# Designing a minibinder against a clostridial thioredoxin-like protein

A tryptophan sits on a loop just ahead of a Cys-Pro-Tyr-Cys motif, offering a binder its broad aromatic ring. It belongs to our target, a thioredoxin-like fold domain-containing protein from Clostridium tyrobutyricum, and shares the site with several tyrosines, a pair of glutamates and a lysine. The binder is an 88-residue minibinder. All structures and binding effects described here are computed, and none has been measured.

Target sequence: MSDNMKPVHMFVTSWCPYCKQALSWMKELRTEDPKYTDVDIKIIDEERQPEIAKKYDYYYVPTYFVGDTKIHEGVPTKEIVKKVFDDSLK

Starting binder: GKLRRRRLTAEEMARLHDVVVERYPDLGSKEEIPTMSKRRFAKLMKRLLEEDGEELAAEVFADDPRARRIVAEEDEDGHYELWVEVEQ

In silico complex, binder last:
């Protein structure tokens, strides 16, 4: 069994409706496939945690990083959120 | 009165985004503008706010006459922040 699960960071704002949609898809995917409950996604609100957000290079939200790799930036899809989960588990 | 600065609330930011989309459609679409990070949006708005910051405040804060101007300023790390100047 591999212990190399990659950390996931998700950057959001409190005013972006697409961030809410992405969070909803995360909940759906975890319900549909229990292995995704093992993936801890650190949700970083750039207003509340600016010191963390400053360390990452992005221009749009929501943005997902798996480890150091940016998987997605901007308007998401459910398929993109699934890819984030799958990449973290590889 | 004395001016102070505070951050915009999420609702106020949403209203500002709507105003920007309507008045300045070349800056971005209704889909794109709300997805911008705060620093991206503040940087985009910097020049516009220098010219129109009072007019934009009047529209976004129409029910708060003490809100005088919206400003964007660069911090020590080179990241732009948005503020509203409010008369005390």
């Amino acid at each position: 069994m591999s212990d190399n699960m990659k950390p996931v960071h998700m950057f959001v704002t409190s005013w972006c409706p697409y961030c809410k949609q992405a969070l909803s898809w995360m909940k759906e995917l975890r319900t549909e496939d229990p292995k995704y409950t093992d993936v801890d996604i650190k949700i970083i609100d750039e207003e509340r945690q600016p010191e963390i957000a400053k360390k990452y290079d992005y221009y749009y939200v929501p943005t997902y990083f798996v480890g150091d790799t940016k998987i997605h930036e901007g308007v998401p899809t459910k398929e993109i959120v699934k890819k984030v989960f799958d990449d973290s588990l590889k | 009165g004395k001016l102070r600065r505070r951050r915009l609330t999420a609702e106020e930011m949403a209203r500002l985004h709507d105003v920007v989309v309507e008045r300045y459609p070349d800056l971005g679409s209704k889909e794109e503008i709300p997805t911008m990070s705060k620093r991206r949006f503040a940087k985009l708005m910097k020049r516009l706010l220098e010219e129109d910051g009072e007019e934009l405040a009047a529209e976004v804060f129409a029910d708060d006459p003490r809100a005088r101007r919206i400003v964007a300023e660069e911090d020590e790390d080179g990241h732009y922040e948005l503020w509203v100047e409010v008369e005390q």

In the starting model, the binder's first helix lies against that tryptophan, Trp15, and its second helix meets the target's Tyr18 and Tyr60. The following loop and third helix run past the target's Tyr58, Tyr59, Glu46 and Glu47, while a hairpin reaches the target's Lys54. Each round makes substitutions in the best design so far and is compared with it.

## The amino terminus and the flanks of the site

Round 1 makes K2A, and the calculation is indifferent to it. Neither lysine nor alanine at this binder loop position keeps a steady contact with the target, which probably explains the result. The starting design stays.

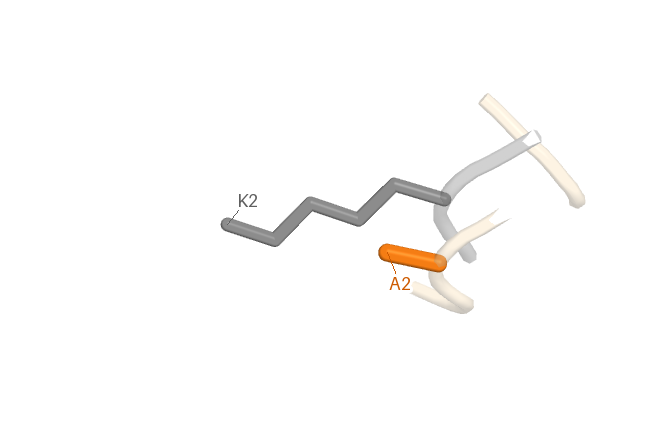
K2A, with the old side chain gray and the new one orange; target residues, blue in the close-ups, are too distant to appear here. Throughout, dashed lines are the polar contacts of just the one model drawn; the discussion ignores those that don't recur across predictions.

Round 2 pairs T35Y with D77M and is strongly disfavored by the calculation. In the binder's second helix, Tyr35 keeps threonine's backbone hydrogen bond to the target's Val61 and its contact with Tyr18, and also reaches Pro17 and Val75. Binder Met77 rests on the target's Lys54 without aspartate's salt bridge, although binder Glu81 forms a new one. Crowding at 35 or the lost charge at 77 could be responsible.

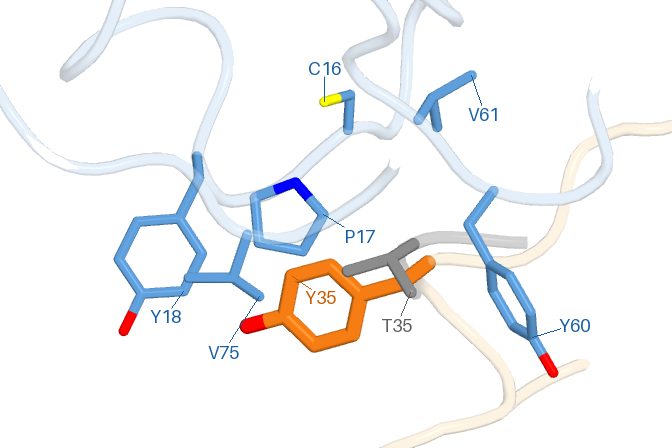
T35Y among the target's Pro17, Tyr18, Val61 and Val75.

In round 3, M13R and E31D are expected to reduce affinity. Binder position 13, in the first helix, trades packing on the target's Trp15 for a salt bridge to Glu47, and position 31 trades packing on the target's Tyr18 for a hydrogen bond. Binder Lys38 also slips off Trp15. The new polar contacts seem a poor exchange for covering aromatic rings.

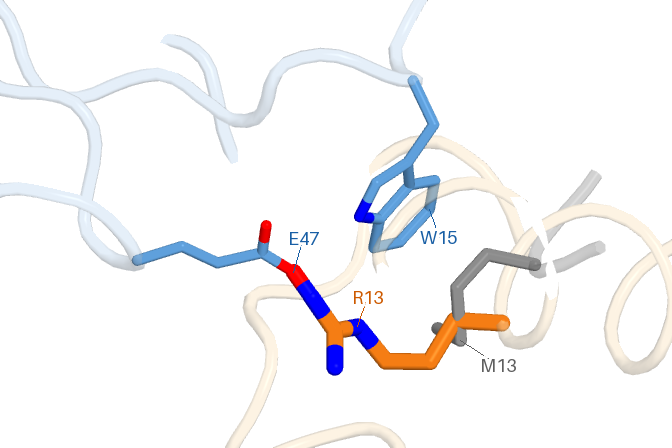
M13R beside the target's Trp15 and Glu47.

Round 4 tries M13V with R40I, which is predicted to destabilize the complex greatly. Binder Val13 loses methionine's contact with the target's Trp15, presumably for lack of reach, while Ile40 in the third helix still meets Tyr59 as arginine did. Binder Glu32 also lets go of the target's Tyr60, and binder Asp75 loses its salt bridge to Lys54.

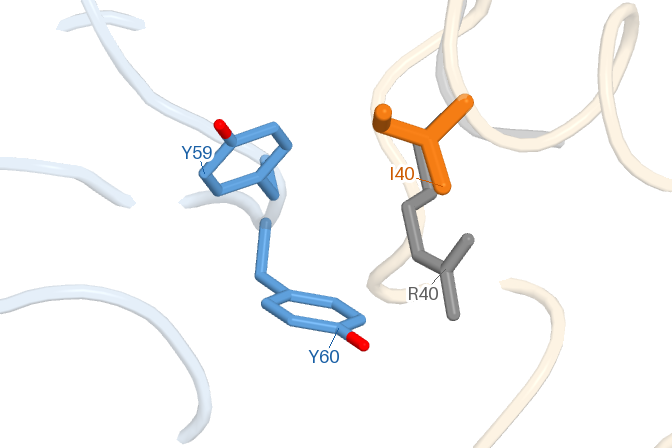
R40I near the target's Tyr59 and Tyr60.

## The second helix and the loop after it

H17V and S37W, in round 5, are expected to hurt badly. The variant cannot be placed reliably on the target, so only the old contacts can guide us. Binder His17 lay on the target's Trp15, and Ser37 hydrogen-bonded to the backbone of Tyr59 while nestling against Tyr58. Tryptophan may be too large for so close an approach, though the valine could also contribute.

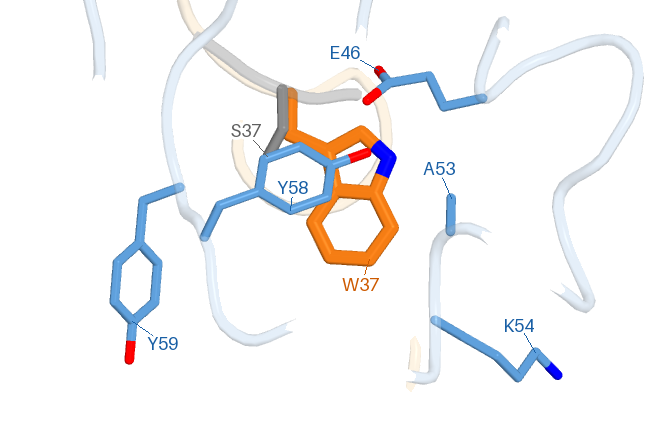
S37W with the target's Glu46, Tyr58 and Tyr59.

The calculation disfavors round 6, E32K with H79N. Binder Glu32 packed against and hydrogen-bonded to the target's Tyr60, whereas lysine only grazes it. In the binder's third strand, Asn79 gives up histidine's contact with the target's Lys54, and the salt bridge from binder Asp75 disappears too. Either site could account for the decline.

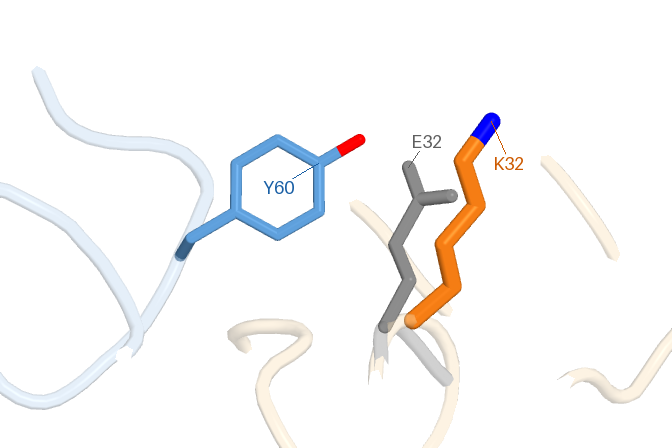
E32K next to the target's Tyr60.

Round 7 combines E31V and E32Y, and is expected to reduce affinity sharply. These second-helix glutamates had contacted the target's Tyr18 and Tyr60, respectively. The model finds no dependable binding arrangement without them, so we cannot say what their replacements do.

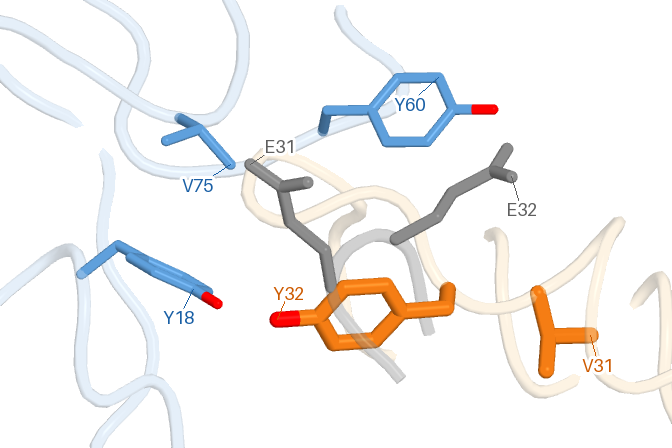
E31V and E32Y, laid onto the earlier design's pose, with the target's Tyr18, Tyr60 and Val75.

Round 8 brings H17M and M36I, a pair heavily disfavored by the calculation. Again the binder's placement is uncertain. Its His17 had covered the target's Trp15, and its loop residue Met36 had lain on Tyr60. Isoleucine branches close to the backbone and may not reproduce methionine's fit, but its effect is not separable from that at 17.

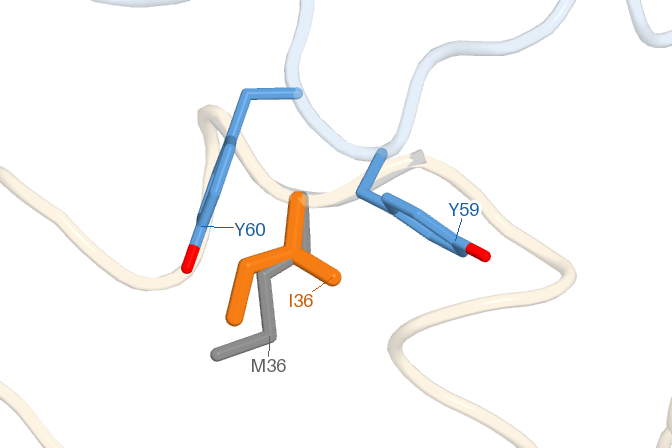
M36I beside the target's Tyr59 and Tyr60.

Round 9 makes P34K alone, and it is predicted to stabilize the complex. The binder's proline only brushed the target around Cys16 and Pro17, and lysine does little more. Its neighbor Thr35, however, gains packing against the target's Tyr60 and Val75. Proline lacks the amide hydrogen used in helical bonding, so removing it may let the second helix settle better. P34K is carried forward.

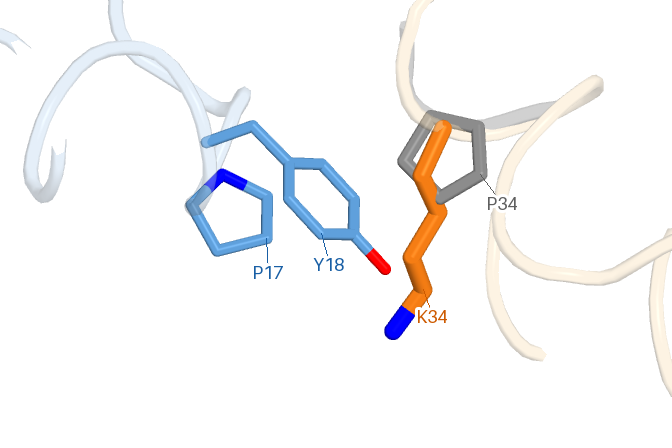
P34K near the target's Pro17 and Tyr18.

In round 10, E32Y with D77E is expected to hurt. Binder Tyr32 lies against the target's Tyr60 but lacks glutamate's hydrogen bond, while Glu77 preserves the salt bridge to Lys54. Binder Arg39 also loses its packing on the target's Tyr58. As in round 6, the lost bond to Tyr60 is a plausible cost, though not an isolated one.

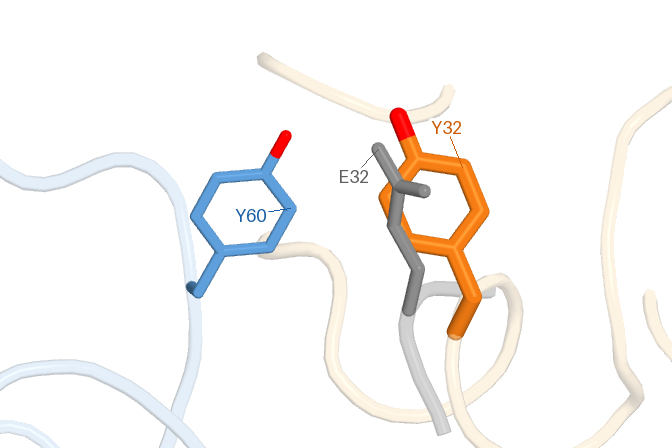
E32Y against the target's Tyr60.

## The third helix and its neighbors

Round 11 introduces K38L and R40Y, which are expected to enhance affinity. Binder Leu38 gives up lysine's salt bridge to the target's Glu47 but retains the packing on Trp15 and the backbone hydrogen bond to Glu46. Binder Tyr40 packs on the target's Tyr59 and Tyr60, without arginine's hydrogen bond to the latter. Less polar side chains may suit these aromatic surfaces better, though the credit belongs to the pair. Both are kept.

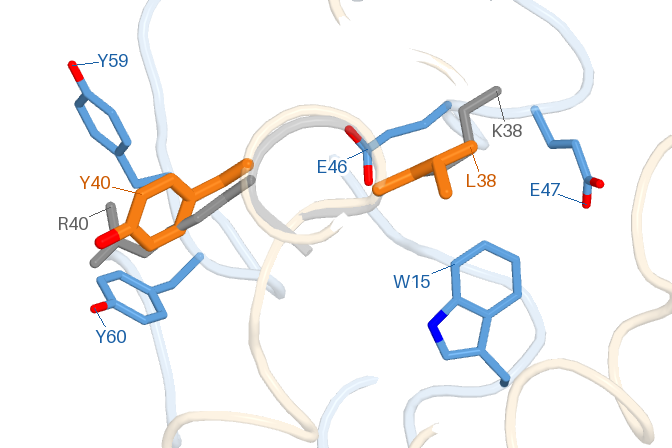
K38L and R40Y with the target's Trp15, Glu46, Glu47, Tyr59 and Tyr60.

M36L and Y40T, in round 12, are predicted to destabilize the complex. Binder Leu36 contacts the target's Tyr60 as methionine did, but Thr40 merely skims Tyr58 and Tyr59, losing tyrosine's packing on Tyr59 and Tyr60. Together with the isoleucine of round 4, this suggests that position 40 benefits from a longer side chain, although both rounds include another substitution.

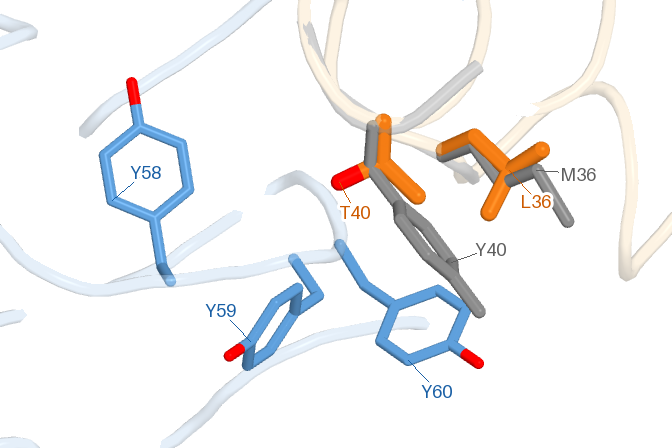
M36L and Y40T by the target's Tyr58, Tyr59 and Tyr60.

Round 13 tests E31K with M36R and is expected to hurt severely. Binder Lys31 keeps the contact with the target's Tyr18 and adds Val75, and Arg36 still lies on Tyr60. Binder Ala10 and Thr35 lose contact with the target's Ser14 and Gly74, respectively. These modest shifts do not explain so large an effect, though added positive charge beside the aromatic rings may be unwelcome.

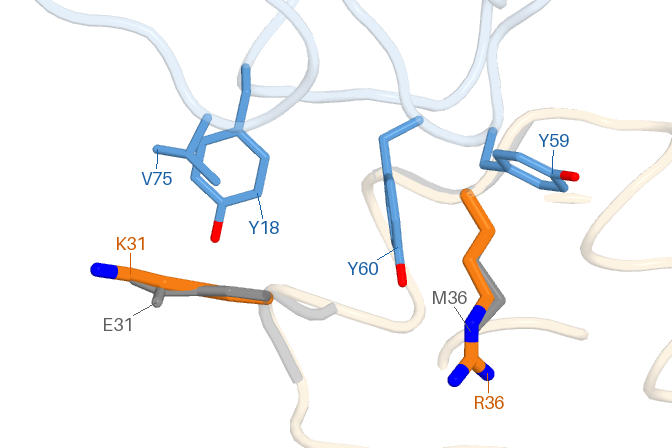
E31K and M36R with the target's Tyr18, Tyr60 and Val75.

For round 14, R7N with T35G, the calculation predicts essentially no change. Binder loop position 7 is at the margin of the target's Glu47 with either residue. Binder Gly35 sheds threonine's packing on the target's Tyr18, Tyr60 and Gly74 but keeps the backbone bond to Val61, while the third helix gains contact with Glu46. The backbone at 35 may matter more than the side chain. Neither substitution is kept.

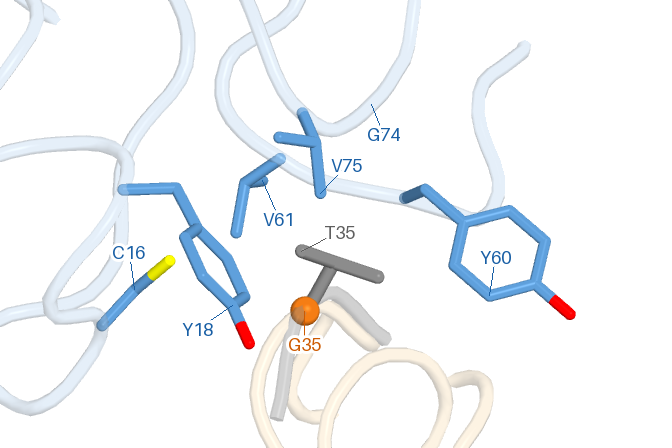
T35G among the target's Tyr18, Tyr60, Val61 and Gly74.

Round 15 makes M36Y alone, and the calculation strongly disfavors it. Like methionine, the binder's tyrosine rests on the target's Tyr60. Elsewhere the binder gains contacts with the target's Trp15, Pro17 and Tyr59 and loses those with Ser14 and Gly74, which hardly explains the result. Since isoleucine, leucine and arginine also appeared in disfavored variants, this position may need a side chain that is both nonpolar and unbranched.

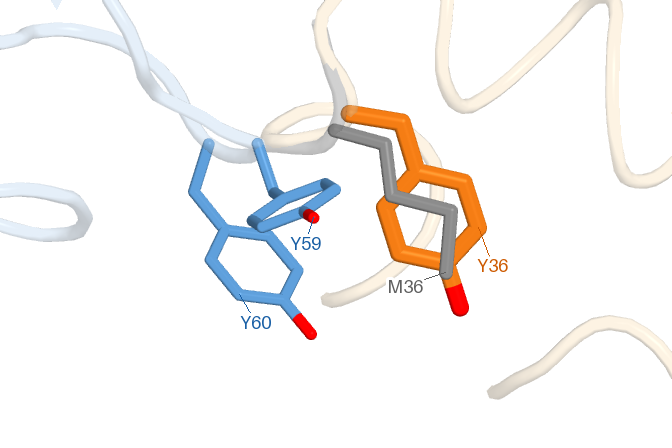
M36Y beside the target's Tyr59 and Tyr60.

## The hairpin and the center of the interface

Round 16 pairs R39K with D75I and is expected to reduce affinity. Binder Arg39 hydrogen-bonded to the backbone of the target's Ala53 and Tyr56. Lysine, lacking the wide guanidinium group, keeps Tyr56 and loses Ala53, although its own backbone bonds to Glu46. In the binder's second strand, Ile75 cannot form aspartate's salt bridge to the target's Lys54, and binder His79 loses that lysine too. Both sites may contribute.

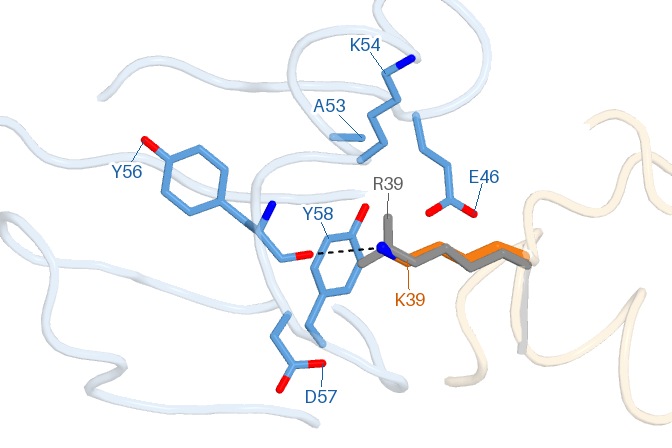
R39K with the target's Glu46, Ala53, Tyr56 and Tyr58.

T35S and H79F, in round 17, are favored by the calculation. Binder Ser35 retains the backbone bond to the target's Val61 and the contact with Tyr18, while releasing Tyr60 and Gly74. Binder Phe79 packs on the target's Lys54 as histidine did, perhaps matching the lysine's hydrocarbon stem better. Binder Asp77 adds packing on Lys54, and Arg39 gains a backbone bond to Glu46. The two substitutions share the credit and are carried forward.

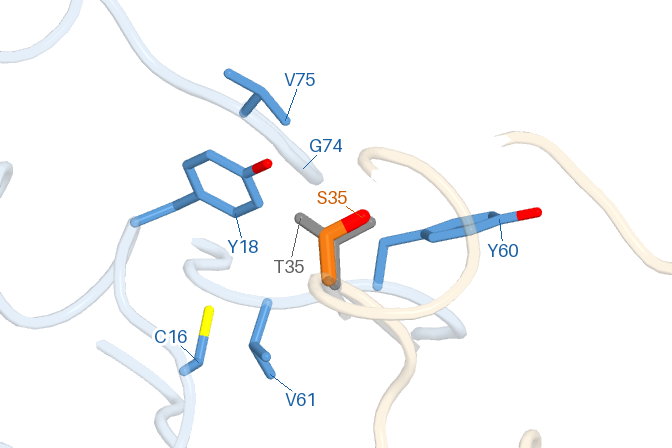
T35S among the target's Tyr18, Tyr60, Val61 and Gly74.

Round 18 makes H17Q and K34F, and predicted affinity stays about the same. Binder Gln17 replaces histidine's packing on the target's Trp15 with a hydrogen bond, and Phe34 settles on Pro17, which lysine only brushed. This fits the idea that round 9 owed more to removing proline than to adding lysine, although opposing effects could cancel here. Neither is kept.

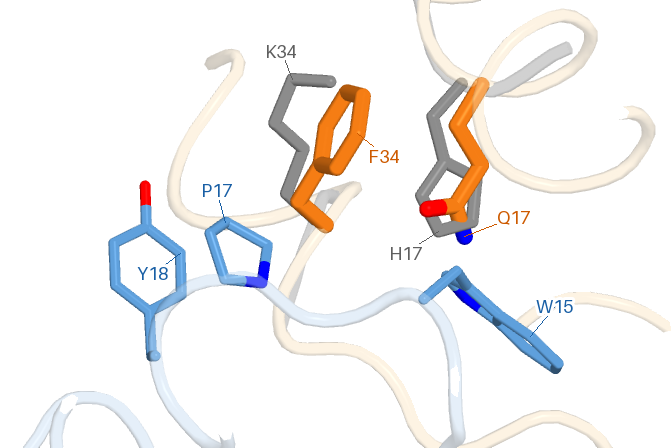
H17Q and K34F with the target's Trp15, Pro17 and Tyr18.

## What the target wants from a binder

The best design overall comes from round 17 and carries P34K, T35S, K38L, R40Y and H79F. It is strongly favored over the start by the calculation, and its interface is modelled with confidence.

Final binder: GKLRRRRLTAEEMARLHDVVVERYPDLGSKEEIKSMSLRYFAKLMKRLLEEDGEELAAEVFADDPRARRIVAEEDEDGFYELWVEVEQ

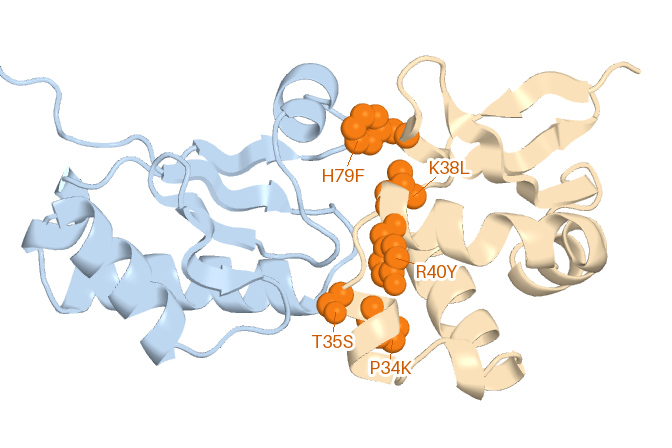
The final complex, with the target pale blue, the binder pale orange and side chains that differ from the start as orange spheres.

The predictions favor a core built on binder residues 35 to 40. Small side chains at 35 and 37, serine in both cases, accompany backbone bonds to the target's Val61 and Tyr59. Methionine is preferred at 36, against the target's Tyr60, and arginine at 39, reaching the backbone of Ala53 and Tyr56. Leucine at 38 and tyrosine at 40, favored as a pair, cover the target's Trp15 and its Tyr59 and Tyr60, respectively.

Around this core, the favored binder keeps Ala10, Met13 and His17 against the target's Trp15, with glutamine apparently tolerated at 17. It holds Glu31 against the target's Tyr18 and retains Glu32, although that residue makes no steady contact in the final model. Its Asp75, Asp77 and Phe79 meet the target's Lys54 with negative charge and a nonpolar ring.

The clearest things to avoid, because they were tested singly, are proline at 34 and tyrosine at 36. Paired substitutions also argue against bulky rings at 35 or 37, short side chains at 13 or 40, and removing the acidic groups facing the target's Lys54. In these predictions, extra contacts alone do not make a better design.